User: The target is the phage tail termination protein from Enterobacteriaceae: MTPSMYERVRNMFVSAGLTDGRVVQLNFFEDTKKATDAFMVFRPNNGVGLPNSESGEHYVLVDVIGQKDKRGATATAAQAILNYIEANPLVDKCVGQIQSVGFLPPPMLTEEGRPVYRLQFSCLYGE

The starting nanobody, numbered sequentially along its chain, is: QVQLQESGGGLVQPGGSLRLSCAASGTDLSVSPMGWYRQAPGKERELVASILGGDYTYYAESVEGRFTISRDNVKNTLYLQMNSLKPEDTAMYYCRDGPTESWGQGTQVTVSS

Co-folded model of the target and the binder:
Amino acid sequence: MTPSMYERVRNMFVSAGLTDGRVVQLNFFEDTKKATDAFMVFRPNNGVGLPNSESGEHYVLVDVIGQKDKRGATATAAQAILNYIEANPLVDKCVGQIQSVGFLPPPMLTEEGRPVYRLQFSCLYGE
Amino acid sequence: QVQLQESGGGLVQPGGSLRLSCAASGTDLSVSPMGWYRQAPGKERELVASILGGDYTYYAESVEGRFTISRDNVKNTLYLQMNSLKPEDTAMYYCRDGPTESWGQGTQVTVSS
Repeated sequence: MTPSMYERVRNMFVSAGLTDGRVVQLNFFEDTKKATDAFMVFRPNNGVGLPNSESGEHYVLVDVIGQKDKRGATATAAQAILNYIEANPLVDKCVGQIQSVGFLPPPMLTEEGRPVYRLQFSCLYGE
Repeated sequence: QVQLQESGGGLVQPGGSLRLSCAASGTDLSVSPMGWYRQAPGKERELVASILGGDYTYYAESVEGRFTISRDNVKNTLYLQMNSLKPEDTAMYYCRDGPTESWGQGTQVTVSS
């Protein structure tokens, strides 16, 4: 089975070291209830064209989630990810050409008060 | 080809300080995720500190407040300043370039009275 694009992006981020220090999750955020934990959650972003599993434009959401009261550190991490992707759009063949959609968004809060920066990426995959 | 060479390890007394260096070639430290890892005998290699393209740094809980990761983009060199060293910090320390999954050869840090 070929992994979905959000799984390929998760693998790329993990391999590149972009998730260091964060609990990595797919689809759903699940708070570990440990105050020192931070997270990164990878999700599909539906509603753009018909998906052809092997080629086309794919969208992925990446939630960068910080510790409570660490809004600045979380924003810095999210911006650093955006900067890395801008400089390295073709680093992973399984993802294709990746680029951010928009700038650093305003933060949201989880129910537990953790800051969330929701990043969106488009991945143009051929073959 | 990414090449990483660590230096600056040695023997130091508890409470002492060391500064590790990692000279890098073939990678741009200004945008590349880089990290320091350590491996004590009989243990798995663990992340100690990382710097993510620019200003974001992460530290393992066991070293936070005592260690500082930094870089010099002109020299293309990654640093780890280690203060208030404890015997538990004794390990081989490795520099890693995340995107290429490249490692240096390591530098030994020994903290002993």

Model: All structures and binding effects here are computed predictions, not measurements.

User: The first trial is G53S, in the binder's CDR2. What happens?

Model: Predicted binding is reduced. G53 only grazes the target's helical A80, and with serine the complex can no longer be modelled reliably. There may be little room for a side chain, or the loop may need glycine's backbone freedom.

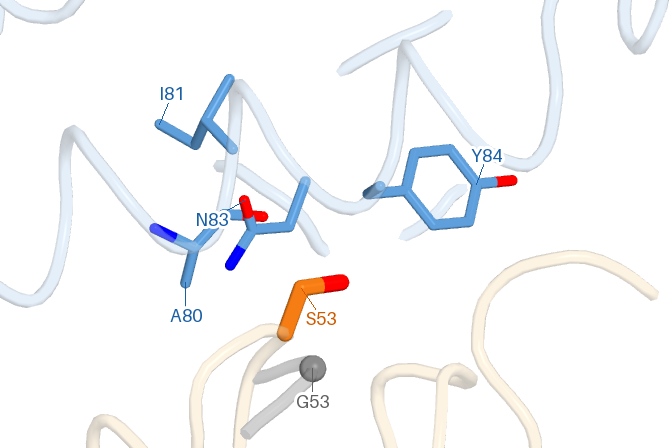
G53S overlaid on the earlier pose near target A80, N83 and Y84, with the old side chain gray, the new one orange and target residues blue. These views use one predicted model apiece and draw its polar contacts as dashes; the text follows the consensus of the predictions, so the two can differ.

User: What about D55G, in the same loop?

Model: It is expected to reduce affinity. D55 merely brushes the target's T76, yet the glycine variant has no dependable binding mode. So faint a contact hardly explains that, though glycine might make CDR2 too flexible.

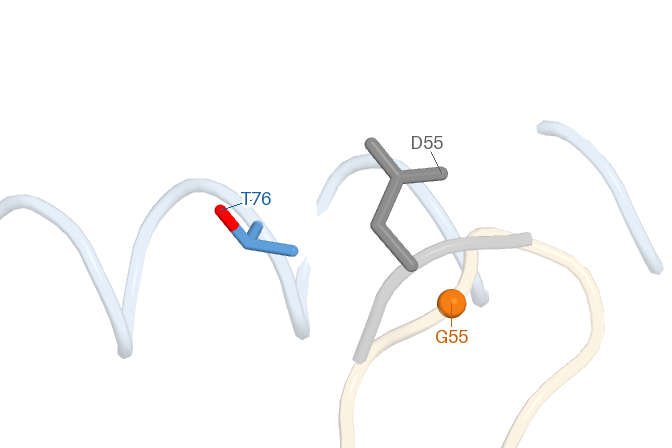
D55G beside target T76.

User: And Y56G, one position along?

Model: This mutation is predicted to weaken binding. The binder's Y56 rests against A77 on a target helix, and without it the placement becomes uncertain. Alanine offers a small nonpolar surface that glycine probably cannot cover.

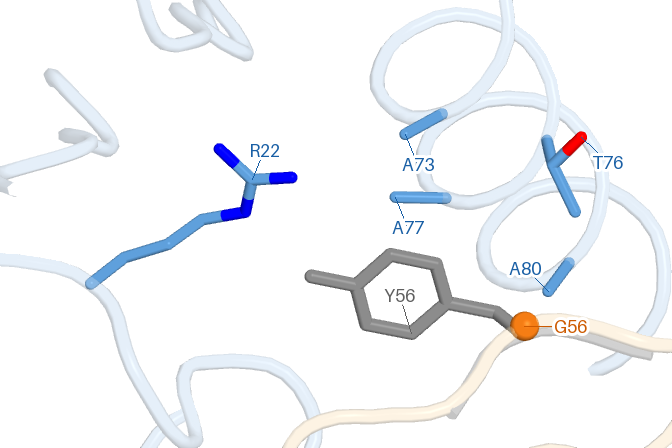
Y56G overlaid on the earlier pose near target T76, A77 and A80.

User: How does Y56M compare with the baseline?

Model: Predicted binding is essentially unchanged. Methionine lies against the target's A77 just as tyrosine does, suggesting that a long, flexible, nonpolar chain can stand in for the ring. With no clear gain, Y56 stays.

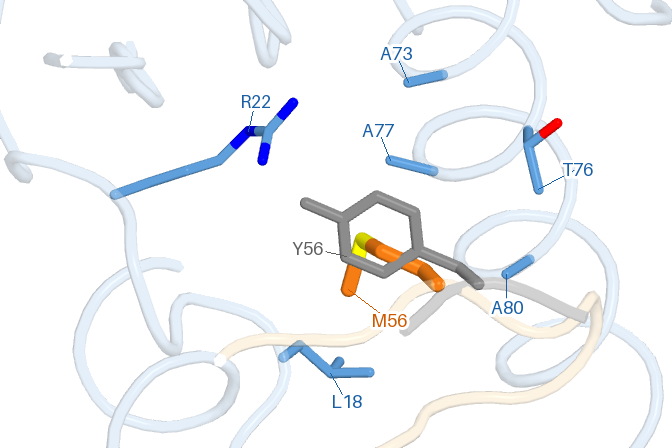
Y56M among target A73, T76, A77 and A80.

User: What does G53M do?

Model: The modelled interface deteriorates. Where glycine sits lightly by the target's A80, methionine leaves no convincing arrangement. Since a small polar residue and a larger nonpolar one both fare worse, space or backbone shape seems to matter more than polarity.

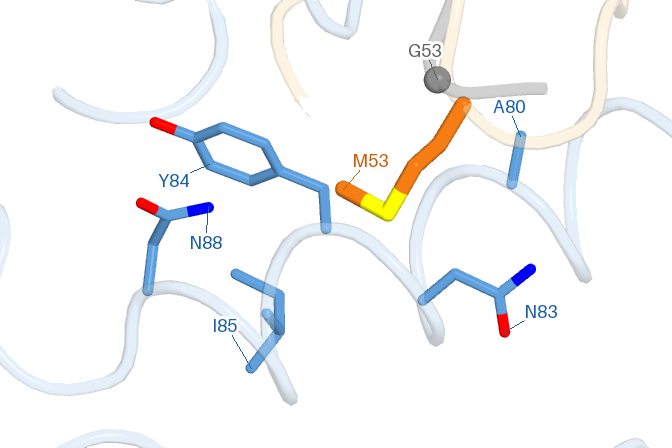
G53M overlaid on the earlier pose near target A80, N83 and Y84.

User: Next is L52I, also in CDR2.

Model: Predicted binding is improved, and I52 enters the baseline. Both isomers nestle against the target's L18 and A80, a nonpolar patch where a loop meets a helix. An aliphatic side chain suits that patch, but the contacts don't reveal why isoleucine comes out ahead here.

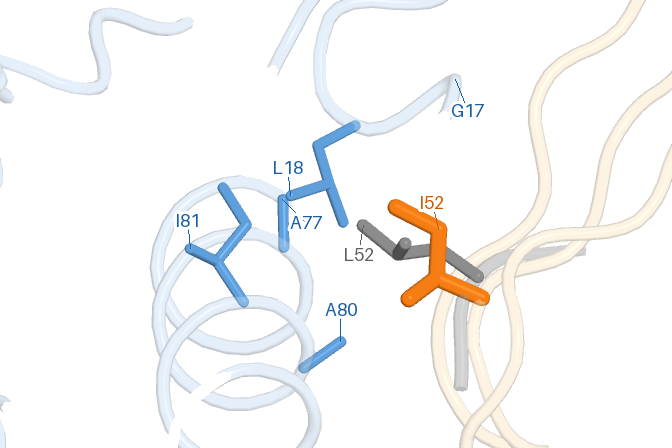
L52I near target L18, A80 and I81.

User: What comes of D55N?

Model: Affinity is expected to fall. Asparagine keeps aspartate's approximate shape and its glancing contact with the target's T76, while dropping the negative charge. The contacts leave the decline unexplained, and D55 is retained.

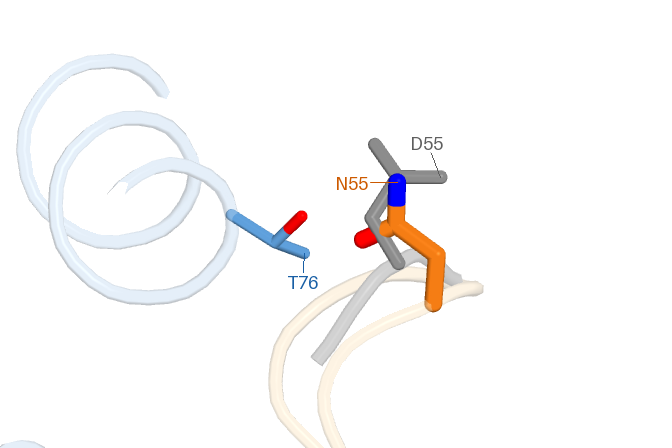
D55N next to target T76.

User: Moving to CDR1, what is the effect of P33V?

Model: It is predicted to strengthen binding, so V33 joins I52 in the baseline. Valine occupies proline's place against the target's A16, G17, L18 and Y84, and the backbone of the binder's V31 gains a hydrogen bond to target N88. Removing proline's ring may let CDR1 settle differently while keeping a compact nonpolar group in this site.

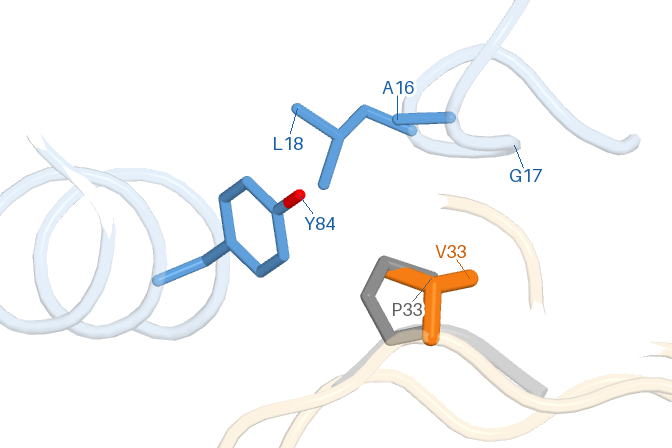
P33V among target A16, G17, L18 and Y84.

User: How does Y58E fare?

Model: Predicted binding is sharply reduced. In the baseline, Y58 of CDR2 lies across the target's loop residues D20 and G21, whereas the glutamate variant cannot be placed with confidence. The mutation removes a flat aromatic surface and probably brings a negative charge close to D20. Either could contribute.

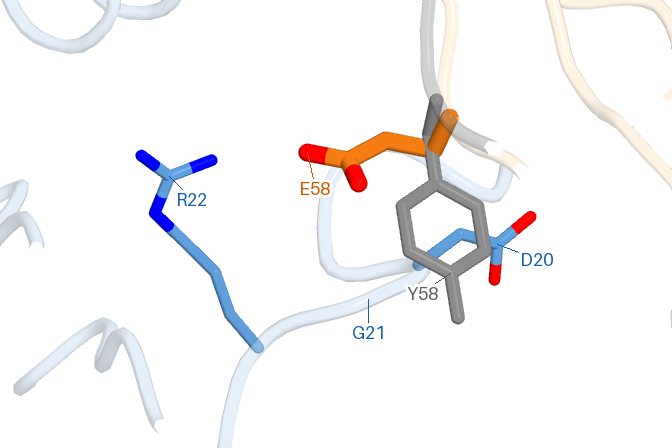
Y58E by target D20, G21 and R22.

User: In CDR3, what about E101P?

Model: The modelled interface deteriorates greatly. E101 hydrogen-bonds to the target's S15, while proline keeps no consistent contact with the target. It lacks a polar side chain to meet the serine and may also distort CDR3.

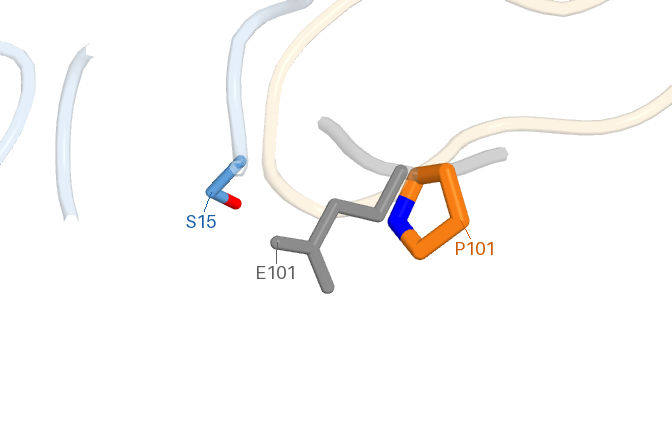
E101P near target S15.

User: And G98M, in that same loop?

Model: A large loss of affinity is expected. G98 skims the target's S15 and A16, and methionine yields no trustworthy model of the complex. The loop probably passes too close to this helix end to accommodate it.

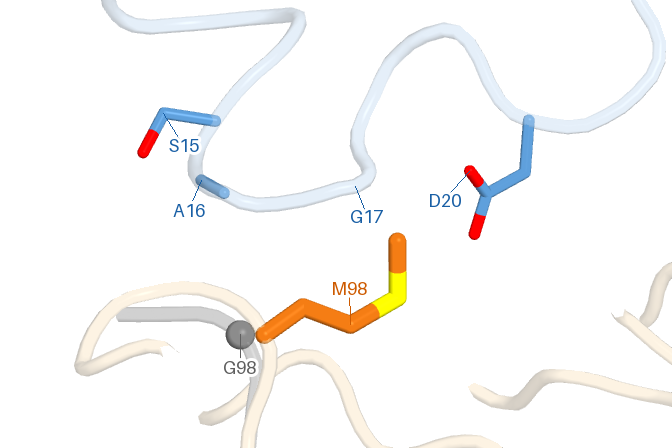
G98M overlaid on the earlier pose near target S15, A16 and G17.

User: Back in CDR1, what does V33L give?

Model: It is predicted to weaken binding severely. Valine fits against the target's A16, G17, L18 and Y84, but with leucine no clear binding mode emerges. Proline and valine are both compact, so leucine's extra reach likely overfills the site.

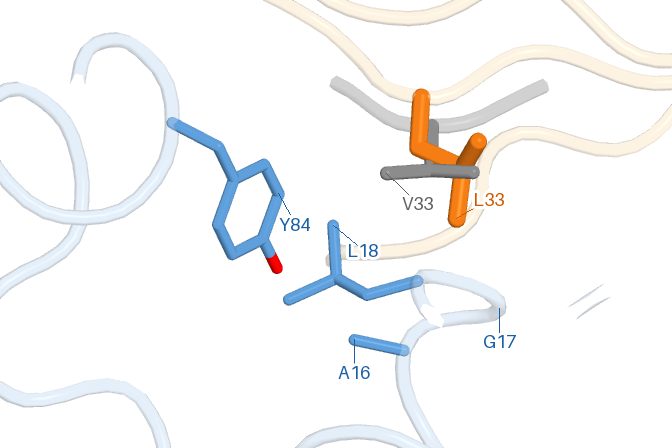
V33L among target A16, G17, L18 and Y84.

User: What happens with Y56H?

Model: Predicted binding is reduced. In the current baseline Y56 covers both T76 and A77 of the target, and histidine keeps only A77. Methionine also met only A77 without a penalty in the starting design, so histidine's shorter, more polar side chain may matter more than the missing contact.

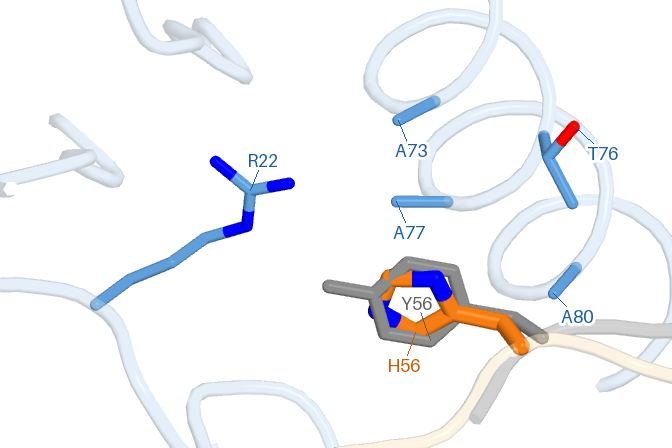
Y56H near target A73, T76 and A77.

User: The next trial is P99K, in CDR3.

Model: This is expected to enhance affinity greatly, and K99 is carried forward with V33 and I52. Proline leans on the target's Y84; lysine instead lies along N88 and hydrogen-bonds to it. Its long chain and terminal amine suit an asparagine side chain, which plausibly drives the gain, although freeing the backbone from proline may help too.

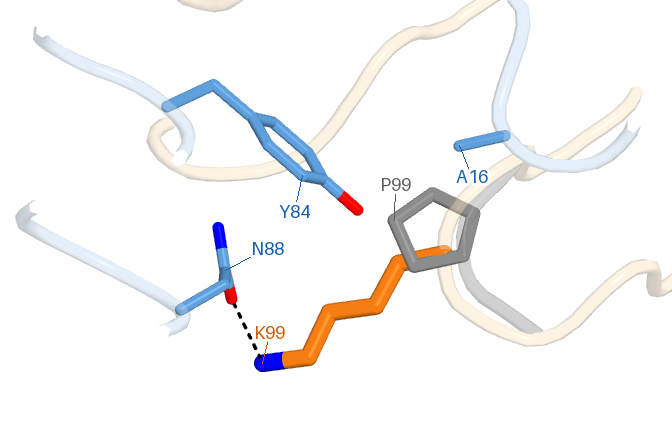
P99K near target A16, Y84 and N88.

User: What if position 52 reverts, with I52L?

Model: Predicted binding stays about level, so the baseline keeps I52. Leucine retains the target's L18 and A80 and also reaches I81 and Y84, without evident benefit. Isoleucine's earlier edge may depend on context, since positions 33 and 99 have since changed.

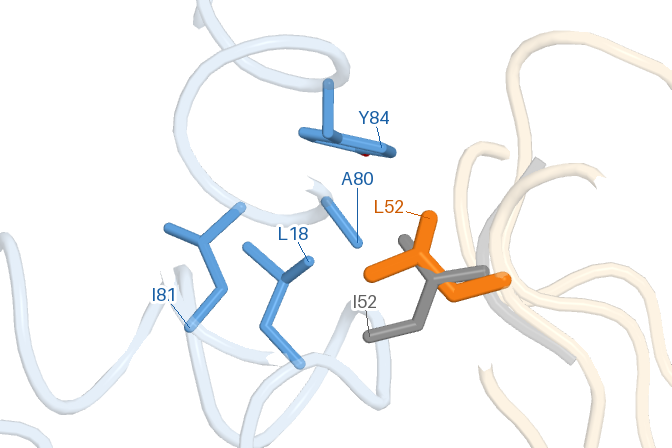
I52L among target L18, A80, I81 and Y84.

User: How about D55L?

Model: Expected affinity is about the same, and D55 remains. In this baseline aspartate hydrogen-bonds to the target's N83. Leucine gives that up and settles against T76, Q79 and A80, so nonpolar contact may offset the lost bond. A negative charge is apparently not essential here.

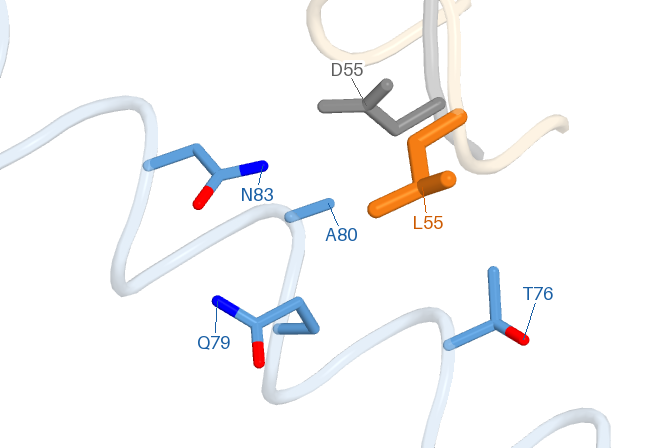
D55L near target T76, Q79, A80 and N83.

User: What does G98N do?

Model: The modelled interface deteriorates markedly. Glycine only brushes the target's S15 and A16, while asparagine presses against A16 and hydrogen-bonds to its backbone. However, the binder's R96 loses its hydrogen bond to the S15 backbone. Making room for the side chain seems to disturb CDR3 more than the new bond can repay.

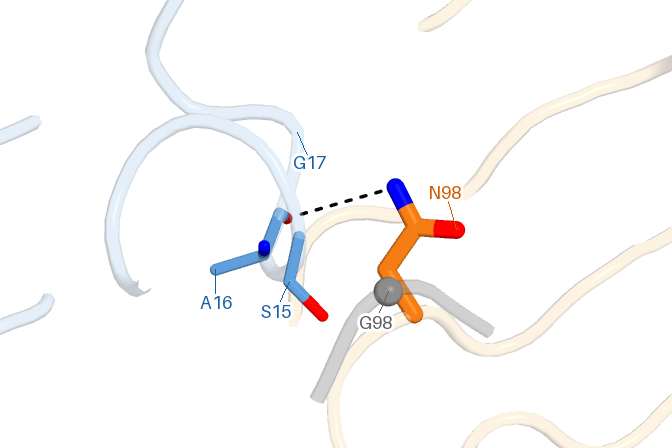
G98N beside target S15, A16 and G17.

User: And Y56I?

Model: It is predicted to weaken binding. Of tyrosine's target partners, isoleucine holds T76 but misses A77, and the binder's I52 also loses touch with target L18. Being nonpolar appears insufficient: a short, branched side chain may lack the reach of tyrosine or methionine and shift CDR2.

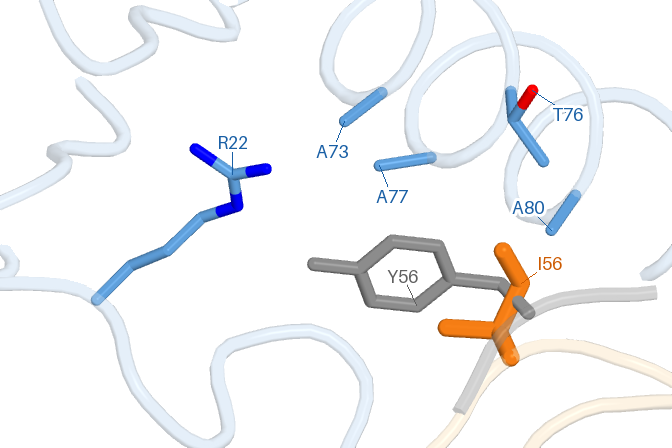
Y56I near target A73, T76 and A77.

User: What is the outcome of G98I?

Model: Predicted binding drops steeply. Replacing the glycine beside the target's S15 and A16 with isoleucine leaves the binder's placement unresolved. Flexible, polar and branched replacements all fare much worse, pointing to a tight space or a backbone shape that favors glycine.

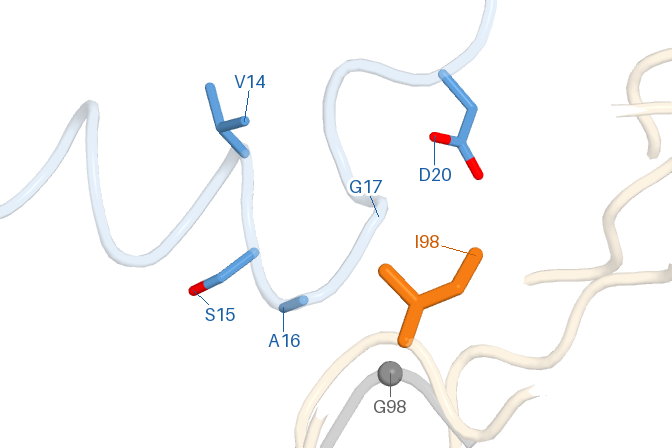
G98I overlaid on the earlier pose near target S15, A16 and G17.

User: Which design is best overall?

Model: It is P33V/L52I/P99K, with a confidently modelled interface and far better predicted binding than the start: QVQLQESGGGLVQPGGSLRLSCAASGTDLSVSVMGWYRQAPGKERELVASIIGGDYTYYAESVEGRFTISRDNVKNTLYLQMNSLKPEDTAMYYCRDGKTESWGQGTQVTVSS

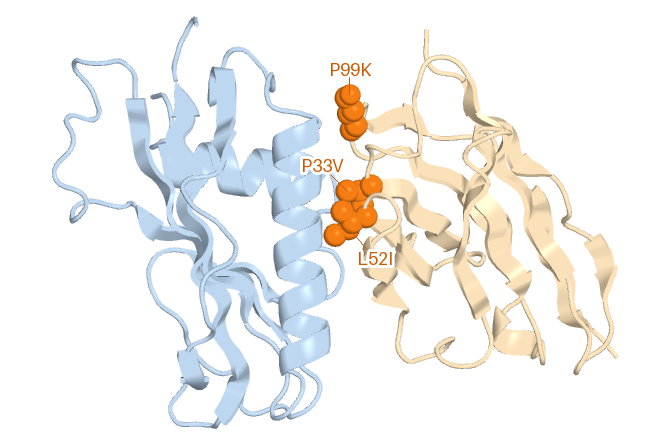
The whole final complex, with the target pale blue, the binder pale orange and side chains that differ from the start as orange spheres.

User: What does this target want from a binder?

Model: The predictions favor a closely fitted nonpolar center with hydrogen bonds around it. Binder position 33 suits compact valine against target A16, G17, L18 and Y84. Position 52 takes isoleucine or, in the final setting, leucine against L18 and A80. Position 56 prefers a long side chain over A77, such as tyrosine or methionine, and Y58 covers D20 and G21.

Around that center, the models favor lysine at binder position 99 for target N88 and glutamate at 101 for S15. Position 55 accepts aspartate bonding to N83 or leucine lying along the helix. The binder's V31 backbone also bonds to N88, R96 to the S15 backbone, and S50 to D20, which framework L47 also contacts, though none of these binder positions is tested directly.

The predictions argue against replacing the binder's glycines at 53 and especially 98, and against leucine at 33, glutamate at 58 or proline at 101. They also disfavor glycine or asparagine at 55, and glycine, histidine or isoleucine at 56. Above all, they favor new contacts that leave the neighboring ones intact.